# A nanobody against an Enterobacter tail fiber assembly protein

The binder covers a patch of short strands, loops and helices on the tail fiber assembly protein of Enterobacter. Aromatic and aliphatic side chains lie there beside polar groups and exposed backbone.

Target sequence: MDNTYFYSAETNAFYVSSLMSDYEQAGTLPDDISEISNEWYEYLISGQATGKVITPDENGKPVLSEPEPPTPQELRDVAEGKKAQLMREAGEEIAILQDAADLGISTEEEDTTLLALRSYRVLLSRVDVDAPVWPEKP

Starting nanobody: EVQLVESGGGLVQPGGSLRLSCTASGMIYRILIMGWYRQAPGNQRELAATISSDGTLRYADSVKGRFTISRDKNTVYLQMNSLKPEDTAVYYCHLNEKDPGRIPLPYWGQGTQVTVSS

Here is the predicted structure of the unmutated complex.
């Protein structure tokens, strides 16, 4: 079944002919829709898949553009999450290797990994989330 | 497949209260909007209340001040206070899911009956 595609700059979304009655019944259809070709729709979606974003131009038509860079706060939030996750993962690995060492059943390779992970975790604890430099995981 | 399960309907006297809930499951993508719509016998289905993923609320004029919509993850609630006989209807849960092609995908529940009668 071929669909006809419509775009709304207000919602930055596409609407399809096969769902039009639902959009109208639910009151979710914007007032500013206009038809676009199937080729243009496919071009836009293909570009989105490569990391570009779809935004309206000055006339309200959908075009591809580069994504906006994250804000400093968004970057800080991402770094905080990454630091917390890496610290937790390292701690879990260290705990197992430390148990093996404590029980006297660790291999030489496990002892070496334990020391490397402990050093890594210390470096992680010192990462500045406002200017992160990530240590390399052993 | 997306499924919407409504509950909380029933018979209540005028002035009474009911709380509807609808739990969505089977979503592949993020929910853009959830809401409640109602249909009285002989009428078209109409919006009662919606809640968008950004927290924006929308109410029909006929229910403002009496109904409150809220959402907790995949469950949407409709608190209905000061019910009137005119509120008698089948209440349907609705959601739009975000498709990677940026097309809102609609889903409807089977409905729950609300009857306001003395």
């Amino acid at each position: 079944m071929d669909n006809t595609y419509f775009y709304s700059a207000e919602t930055n979304a596409f609407y399809v002919s096969s769902l039009m009655s639902d959009y109208e019944q639910a009151g979710t259809l914007p007032d500013d829709i206009s038809e676009i070709s199937n080729e243009w729709y496919e071009y836009l979606i293909s570009g989105q898949a490569t990391g570009k974003v779809i935004t309206p131009d000055e006339n309200g038509k959908p075009v591809l553009s580069e994504p906006e860079p994250p804000t400093p706060q968004e970057l800080r939030d991402v770094a905080e999450g990454k630091k917390a996750q890496l610290m937790r993962e390292a701690g879990e690995e260290i705990a197992i290797l430390q148990d093996a060492a404590d029980l006297g059943i660790s291999t030489e390779e496990e002892d070496t990994t334990l020391l490397a992970l402990r050093s890594y975790r210390v470096l992680l604890s010192r990462v500045d989330v406002d200017a992160p430099v990530w240590p390399e995981k052993p | 497949e997306v499924q919407l399960v409504e509950s909380g309907g029933g018979l209540v006297q005028p002035g009474g209260s009911l709380r509807l809930s609808c739990t969505a499951s089977g979503m592949i993508y993020r929910i853009l909007i959830m809401g409640w719509y109602r249909q009285a016998p002989g009428n078209q289905r109409e919006l009662a209340a919606t809640i968008s993923s950004d927290g924006t609320l929308r109410y029909a004029d006929s229910v403002k001040g009496r109904f409150t919509i809220s959402r907790d993850k995949n469950t949407v609630y409709l608190q209905m206070n000061s019910l009137k006989p005119e509120d008698t209807a089948v209440y349907y849960c609705h959601l739009n899911e975000k498709d990677p092609g940026r097309i809102p995908l609609p889903y409807w529940g089977q409905g729950t009956q609300v009857t306001v009668s003395s």

Residues are numbered sequentially along each chain, not by an antibody scheme. All structures and outcomes here are computed predictions, untested by experiment.

The nanobody's CDR3 loop supplies most of the starting interface, running past target Phe14, Tyr15 and Val16. From the framework, Tyr37 meets target Ala26 and Trp108 meets target Asp22. Each trial makes one replacement in the current lead, the best binder design so far.

## CDR3 along the target strand

Does changing Ile103 to Leu do anything to binding? Yes, it greatly weakens predicted binding. Isoleucine rests against target Phe14 and Val16, whereas the leucine variant cannot be placed reliably on the target. The two side chains match in size, which suggests that shape matters here.

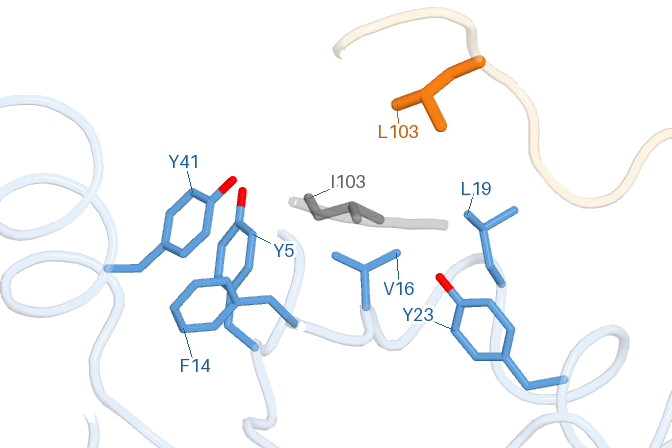
Ile103 to Leu, overlaid on the earlier pose near target Phe14 and Val16, with the old side chain gray, the new one orange and target residues blue. Here and below, any dashes link polar atoms that lie close in one sampled model; a bond that most other predictions lack is treated as absent in the text.

Compared with the current lead, does Pro104 to Ile improve binding? Yes, predicted binding improves greatly, and the replacement is kept. Proline touches target Tyr15 and hydrogen-bonds through its backbone to target Tyr23. Isoleucine retains both contacts, adds packing against target Ala13 and Tyr23, and forms a backbone hydrogen bond with target Phe14. Proline has no backbone NH to donate, so this new strand pairing is a likely reason for the gain.

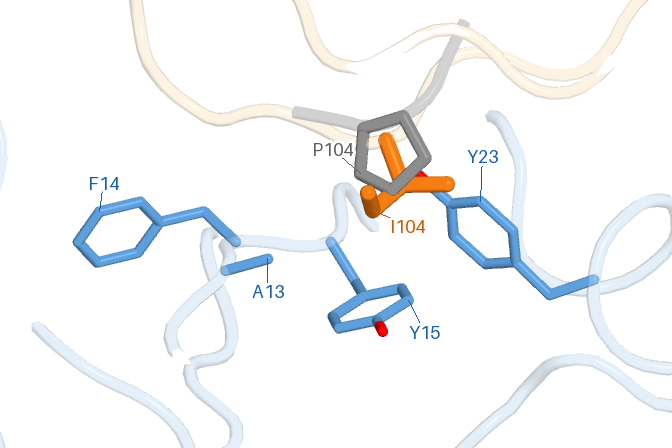
Pro104 to Ile, beside target Ala13, Phe14, Tyr15 and Tyr23.

How does Leu105 to Glu look for binding? Unremarkable, with predicted binding unchanged, so leucine stays. Both side chains only graze target Leu19, which may be why a charge is tolerated. A new hydrogen bond from binder Asn96 to target Thr28 brings no evident benefit.

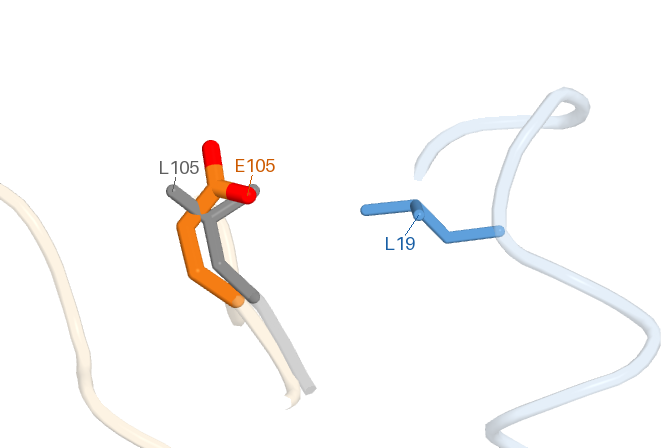
Leu105 to Glu, near target Leu19.

## Between target Gln48 and the strand

Would Pro100 to Ser help or hurt the interaction? Neither, according to the prediction, and proline remains. Both residues hydrogen-bond to target Gln48 through their backbone, a contact that appears not to need the proline ring.

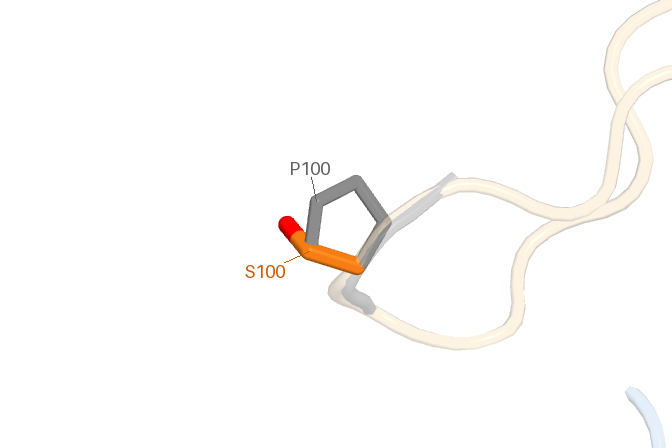
Pro100 to Ser, with no target residue near enough to be drawn.

Does Arg102 to Gln raise binding? It does in the model, and this becomes the current lead. Glutamine preserves arginine's hydrogen bonds to the backbone of target Asn12 and Phe14, along with its packing against target Phe14 and Ile54. At target Gln48, packing gives way to a hydrogen bond. Binder Lys98 also gains contacts with target Thr11, Asn12 and Ala13, so the shorter, neutral side chain may help the surrounding loop settle.

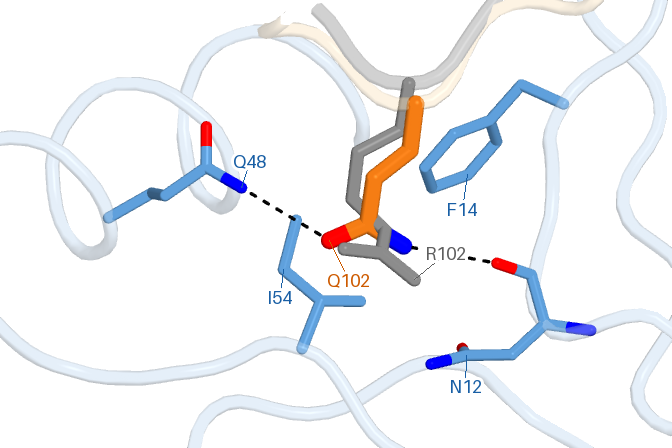
Arg102 to Gln, among target Asn12, Phe14, Gln48 and Ile54.

Is the Ile104 to Leu version a better binder than the current lead? No, it is predicted to be poorer. Leucine keeps the hydrogen bonds to target Phe14 and Tyr23 and the packing against target Tyr15 and Tyr23, though it no longer touches target Ala13. The cause may lie in backbone preference: isoleucine branches at its beta carbon, next to the backbone, which favors an extended strand, while leucine branches farther out.

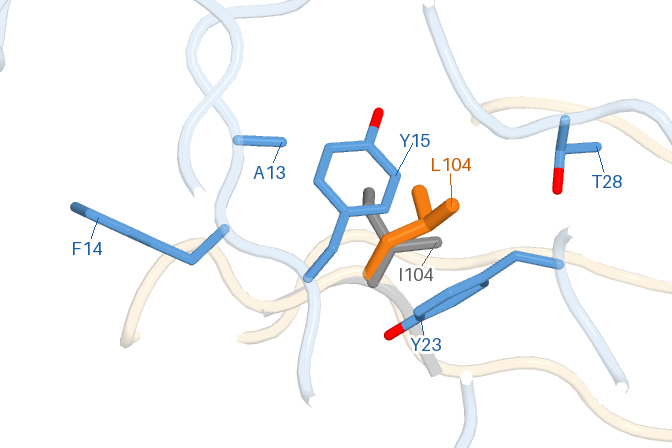
Ile104 to Leu, with target Ala13, Phe14, Tyr15, Tyr23 and Thr28.

Does Ile103 to Pro affect binding at all? Yes, modelled binding weakens sharply. In the current lead, isoleucine lies against target Val16 and Tyr41; with proline, no dependable bound arrangement emerges. The ring plausibly sacrifices that packing and distorts the backbone between two residues that pair with target Phe14.

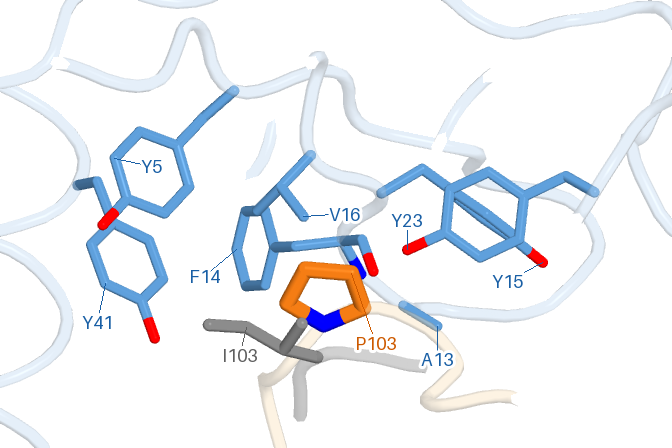
Ile103 to Pro, overlaid on the earlier pose near target Phe14, Val16 and Tyr41.

## Facing the target helices

Does Pro100 to Ile improve on the current lead? No, predicted binding is on a par, and proline stays. Proline now only brushes target Gln48, while isoleucine makes a backbone hydrogen bond to it. The larger side chain finds no partner of its own.

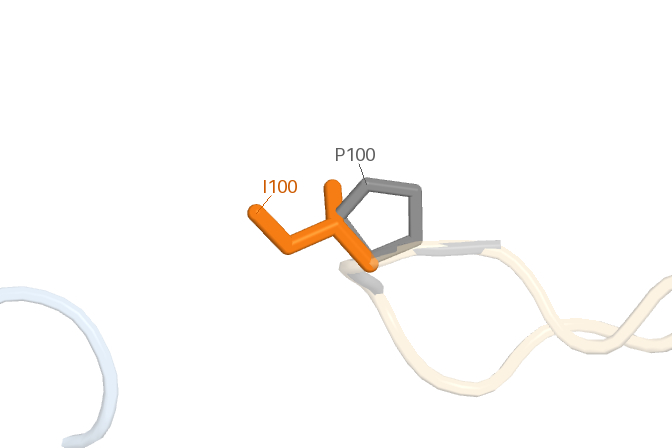
Pro100 to Ile, with no target residue within drawing distance.

How does Gly101 to Asp look for binding? Neutral in the prediction, so it is not kept. Glycine's backbone hydrogen bond to target Tyr41 is exchanged for packing against target Ile45. Binder His94 gains a contact with target Ala26, while binder Gln102 loses those with target Asn12 and Ile54. Gains and losses may roughly cancel.

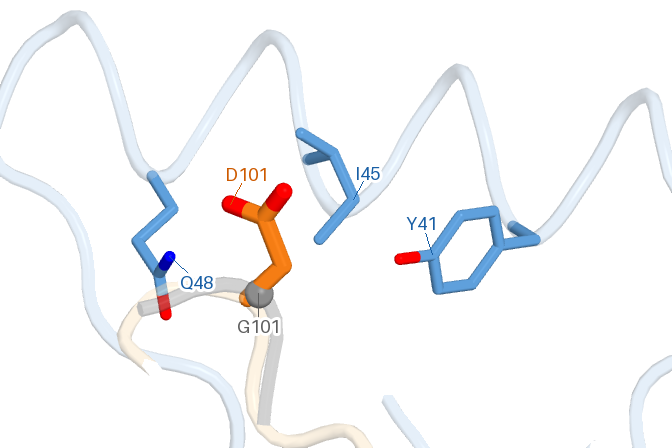
Gly101 to Asp, facing target Tyr41, Ile45 and Gln48.

Would Pro106 to Tyr help or hurt? It hurts predicted binding badly. Proline nestles against target Leu19, Asp22 and Tyr23. Tyrosine gives up target Leu19 and extends to target Ala26 and Thr28, hydrogen-bonding to the latter. Elsewhere, hydrogen bonds disappear between binder Trp108 and target Asp22, and between binder Gln102 and target Asn12. The bulky ring seems to win its contacts by unsettling the wider interface.

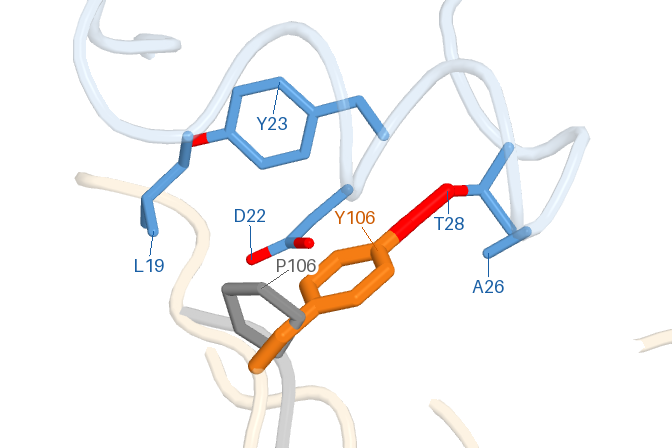
Pro106 to Tyr, with target Leu19, Asp22, Tyr23, Ala26 and Thr28.

## The strand edge and neighboring tyrosines

Does Ile104 to Lys raise binding? It doesn't; expected binding falls steeply. Isoleucine fits against target Ala13, Tyr15 and Tyr23, but the lysine variant's position is too uncertain to assign contacts. A long, charged side chain probably suits this largely nonpolar site poorly.

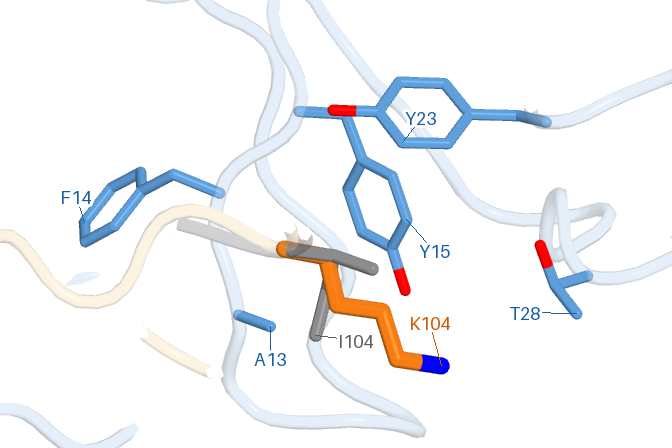
Ile104 to Lys, near target Ala13, Phe14, Tyr15, Tyr23 and Thr28.

Does Lys98 to His make a better binder than the current lead? No, it makes a far poorer one in the model. Lysine hydrogen-bonds to the backbone of target Thr11 and Asn12 and leans on target Ala13. Histidine holds no consistent contact, and binder Trp108 loses its hydrogen bond to target Asp22. Lysine's reach and charged tip likely suit those backbone carbonyls better than a short, rigid ring does.

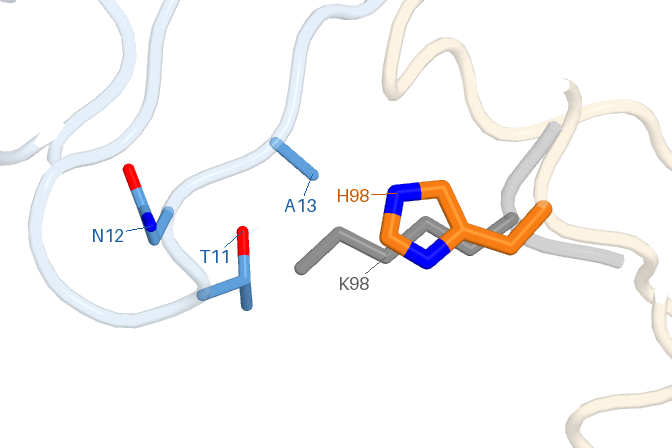
Lys98 to His, beside target Thr11, Asn12 and Ala13.

Does Gln102 to Ala do anything to binding? Not really; it is predicted to be neutral, and glutamine stays. Alanine keeps the backbone pairing and packing with target Phe14 but drops the contacts with target Asn12, Gln48 and Ile54. Those contacts therefore look dispensable, and the earlier gain may owe more to removing arginine than to adding glutamine's amide.

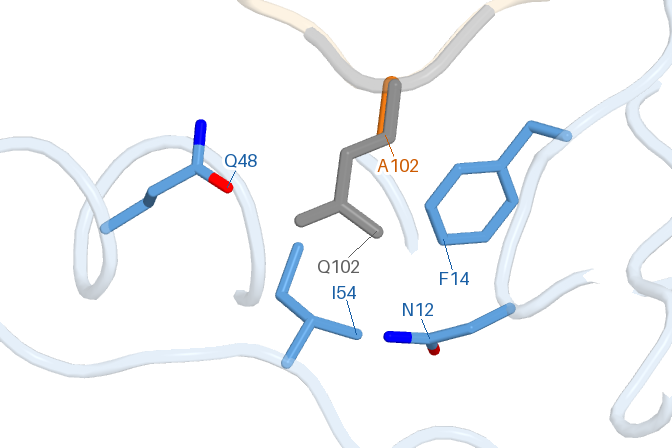
Gln102 to Ala, among target Asn12, Phe14, Gln48 and Ile54.

Does binding improve over the current lead with Ile104 to Asn? No, computed binding declines. Like leucine, asparagine retains both backbone hydrogen bonds and the packing against target Tyr15 and Tyr23, without touching target Ala13. Its polarity and lack of beta branching are plausible handicaps.

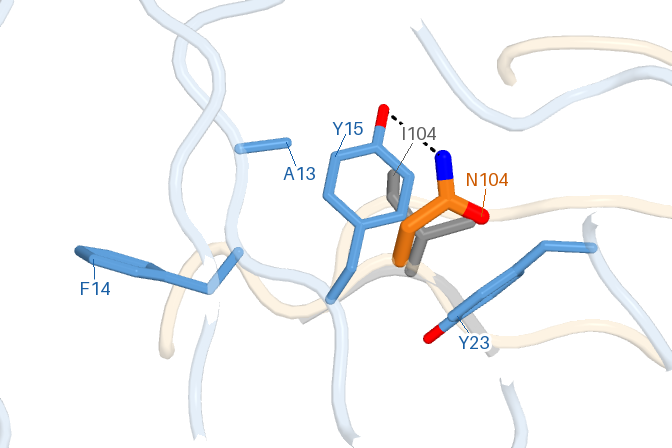
Ile104 to Asn, beside target Ala13, Phe14, Tyr15 and Tyr23.

## Nonpolar surfaces at target Ile45 and Tyr15

How does Gly101 to Val look for binding? Unremarkable: modelled binding is level, so glycine remains. Valine touches target Ile45 but forfeits the backbone hydrogen bond to target Tyr41, apparently an even trade.

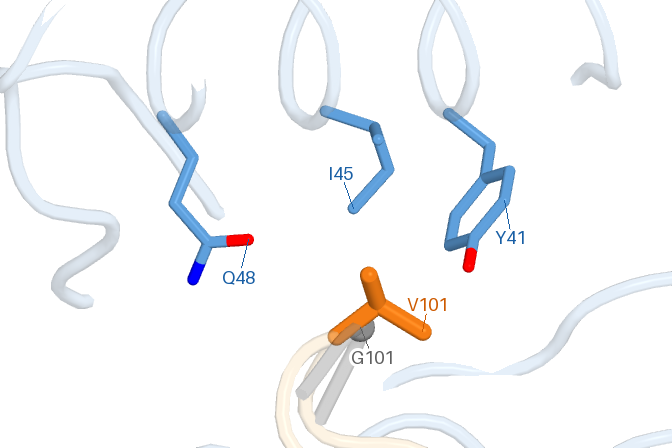
Gly101 to Val, facing target Tyr41, Ile45 and Gln48.

Would Gly101 to Leu help or hurt? Neither, by prediction, and the current lead stands. Leucine likewise swaps the bond to target Tyr41 for contact with target Ile45. Charged and nonpolar replacements fare alike here, suggesting that this surface is not selective.

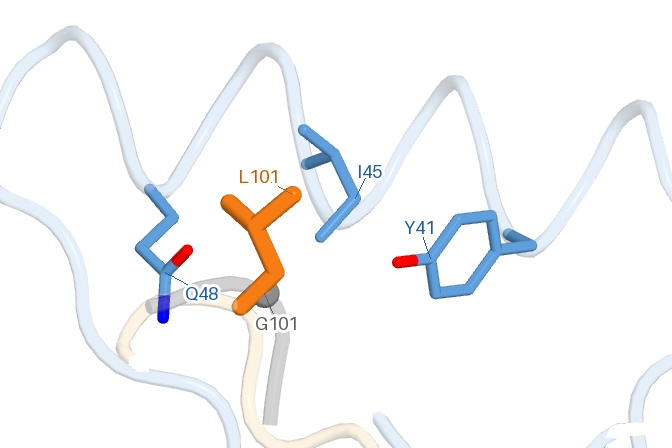
Gly101 to Leu, near target Tyr41, Ile45 and Gln48.

Does Ile104 to Val raise binding? It does in the prediction, and valine is carried forward. It keeps both backbone hydrogen bonds and the packing against target Tyr15 and Tyr23, while binder Ile103 gains a contact with target Tyr5. Valine also lets go of target Ala13, so that loss alone cannot explain the leucine and asparagine results. Beta branching in a smaller side chain may allow a snugger fit.

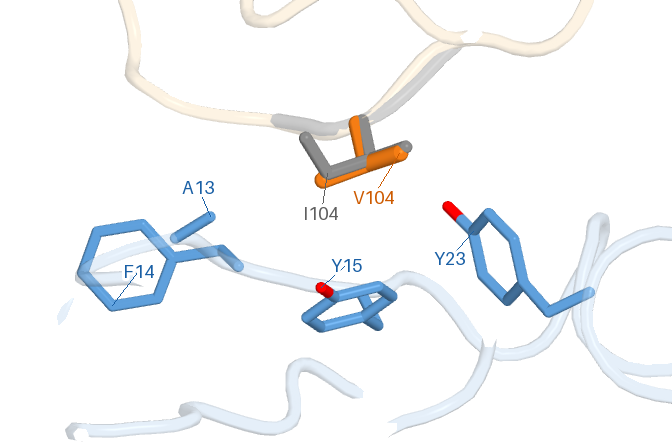
Ile104 to Val, beside target Ala13, Phe14, Tyr15 and Tyr23.

## The whole interface

The best design carries Arg102 to Gln and Pro104 to Val, the latter by way of isoleucine. It is predicted to bind far better than the starting nanobody, and its interface is modelled with confidence.

Final sequence: EVQLVESGGGLVQPGGSLRLSCTASGMIYRILIMGWYRQAPGNQRELAATISSDGTLRYADSVKGRFTISRDKNTVYLQMNSLKPEDTAVYYCHLNEKDPGQIVLPYWGQGTQVTVSS

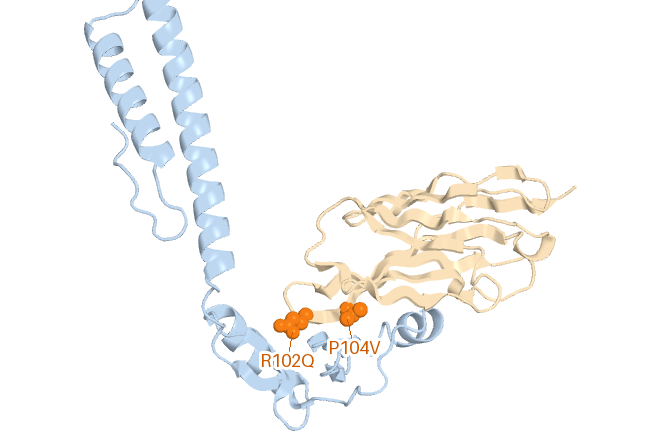
The final complex, with the target pale blue, the binder pale orange and the changed side chains, Gln102 and Val104, as orange spheres.

The predictions favor a CDR3 whose backbone pairs with target Phe14 at binder positions 102 and 104. Position 104 does best with a small, nonpolar, beta-branched side chain against target Tyr15 and Tyr23: valine first, then isoleucine. At 102, glutamine is preferred to arginine, and alanine does about as well as glutamine.

They also favor keeping binder Ile103 against target Tyr5, Val16 and Tyr41, a long Lys98 reaching the target backbone, and a compact Pro106 beside the helix. Binder Tyr37 and Trp108 supply framework contacts, though neither is varied here. Positions 100, 101 and 105 tolerate the replacements tried but gain nothing from them. The choices to avoid in the binder, on these predictions, are histidine at 98, leucine or proline at 103, bulky tyrosine at 106, and proline, lysine, leucine or asparagine at 104.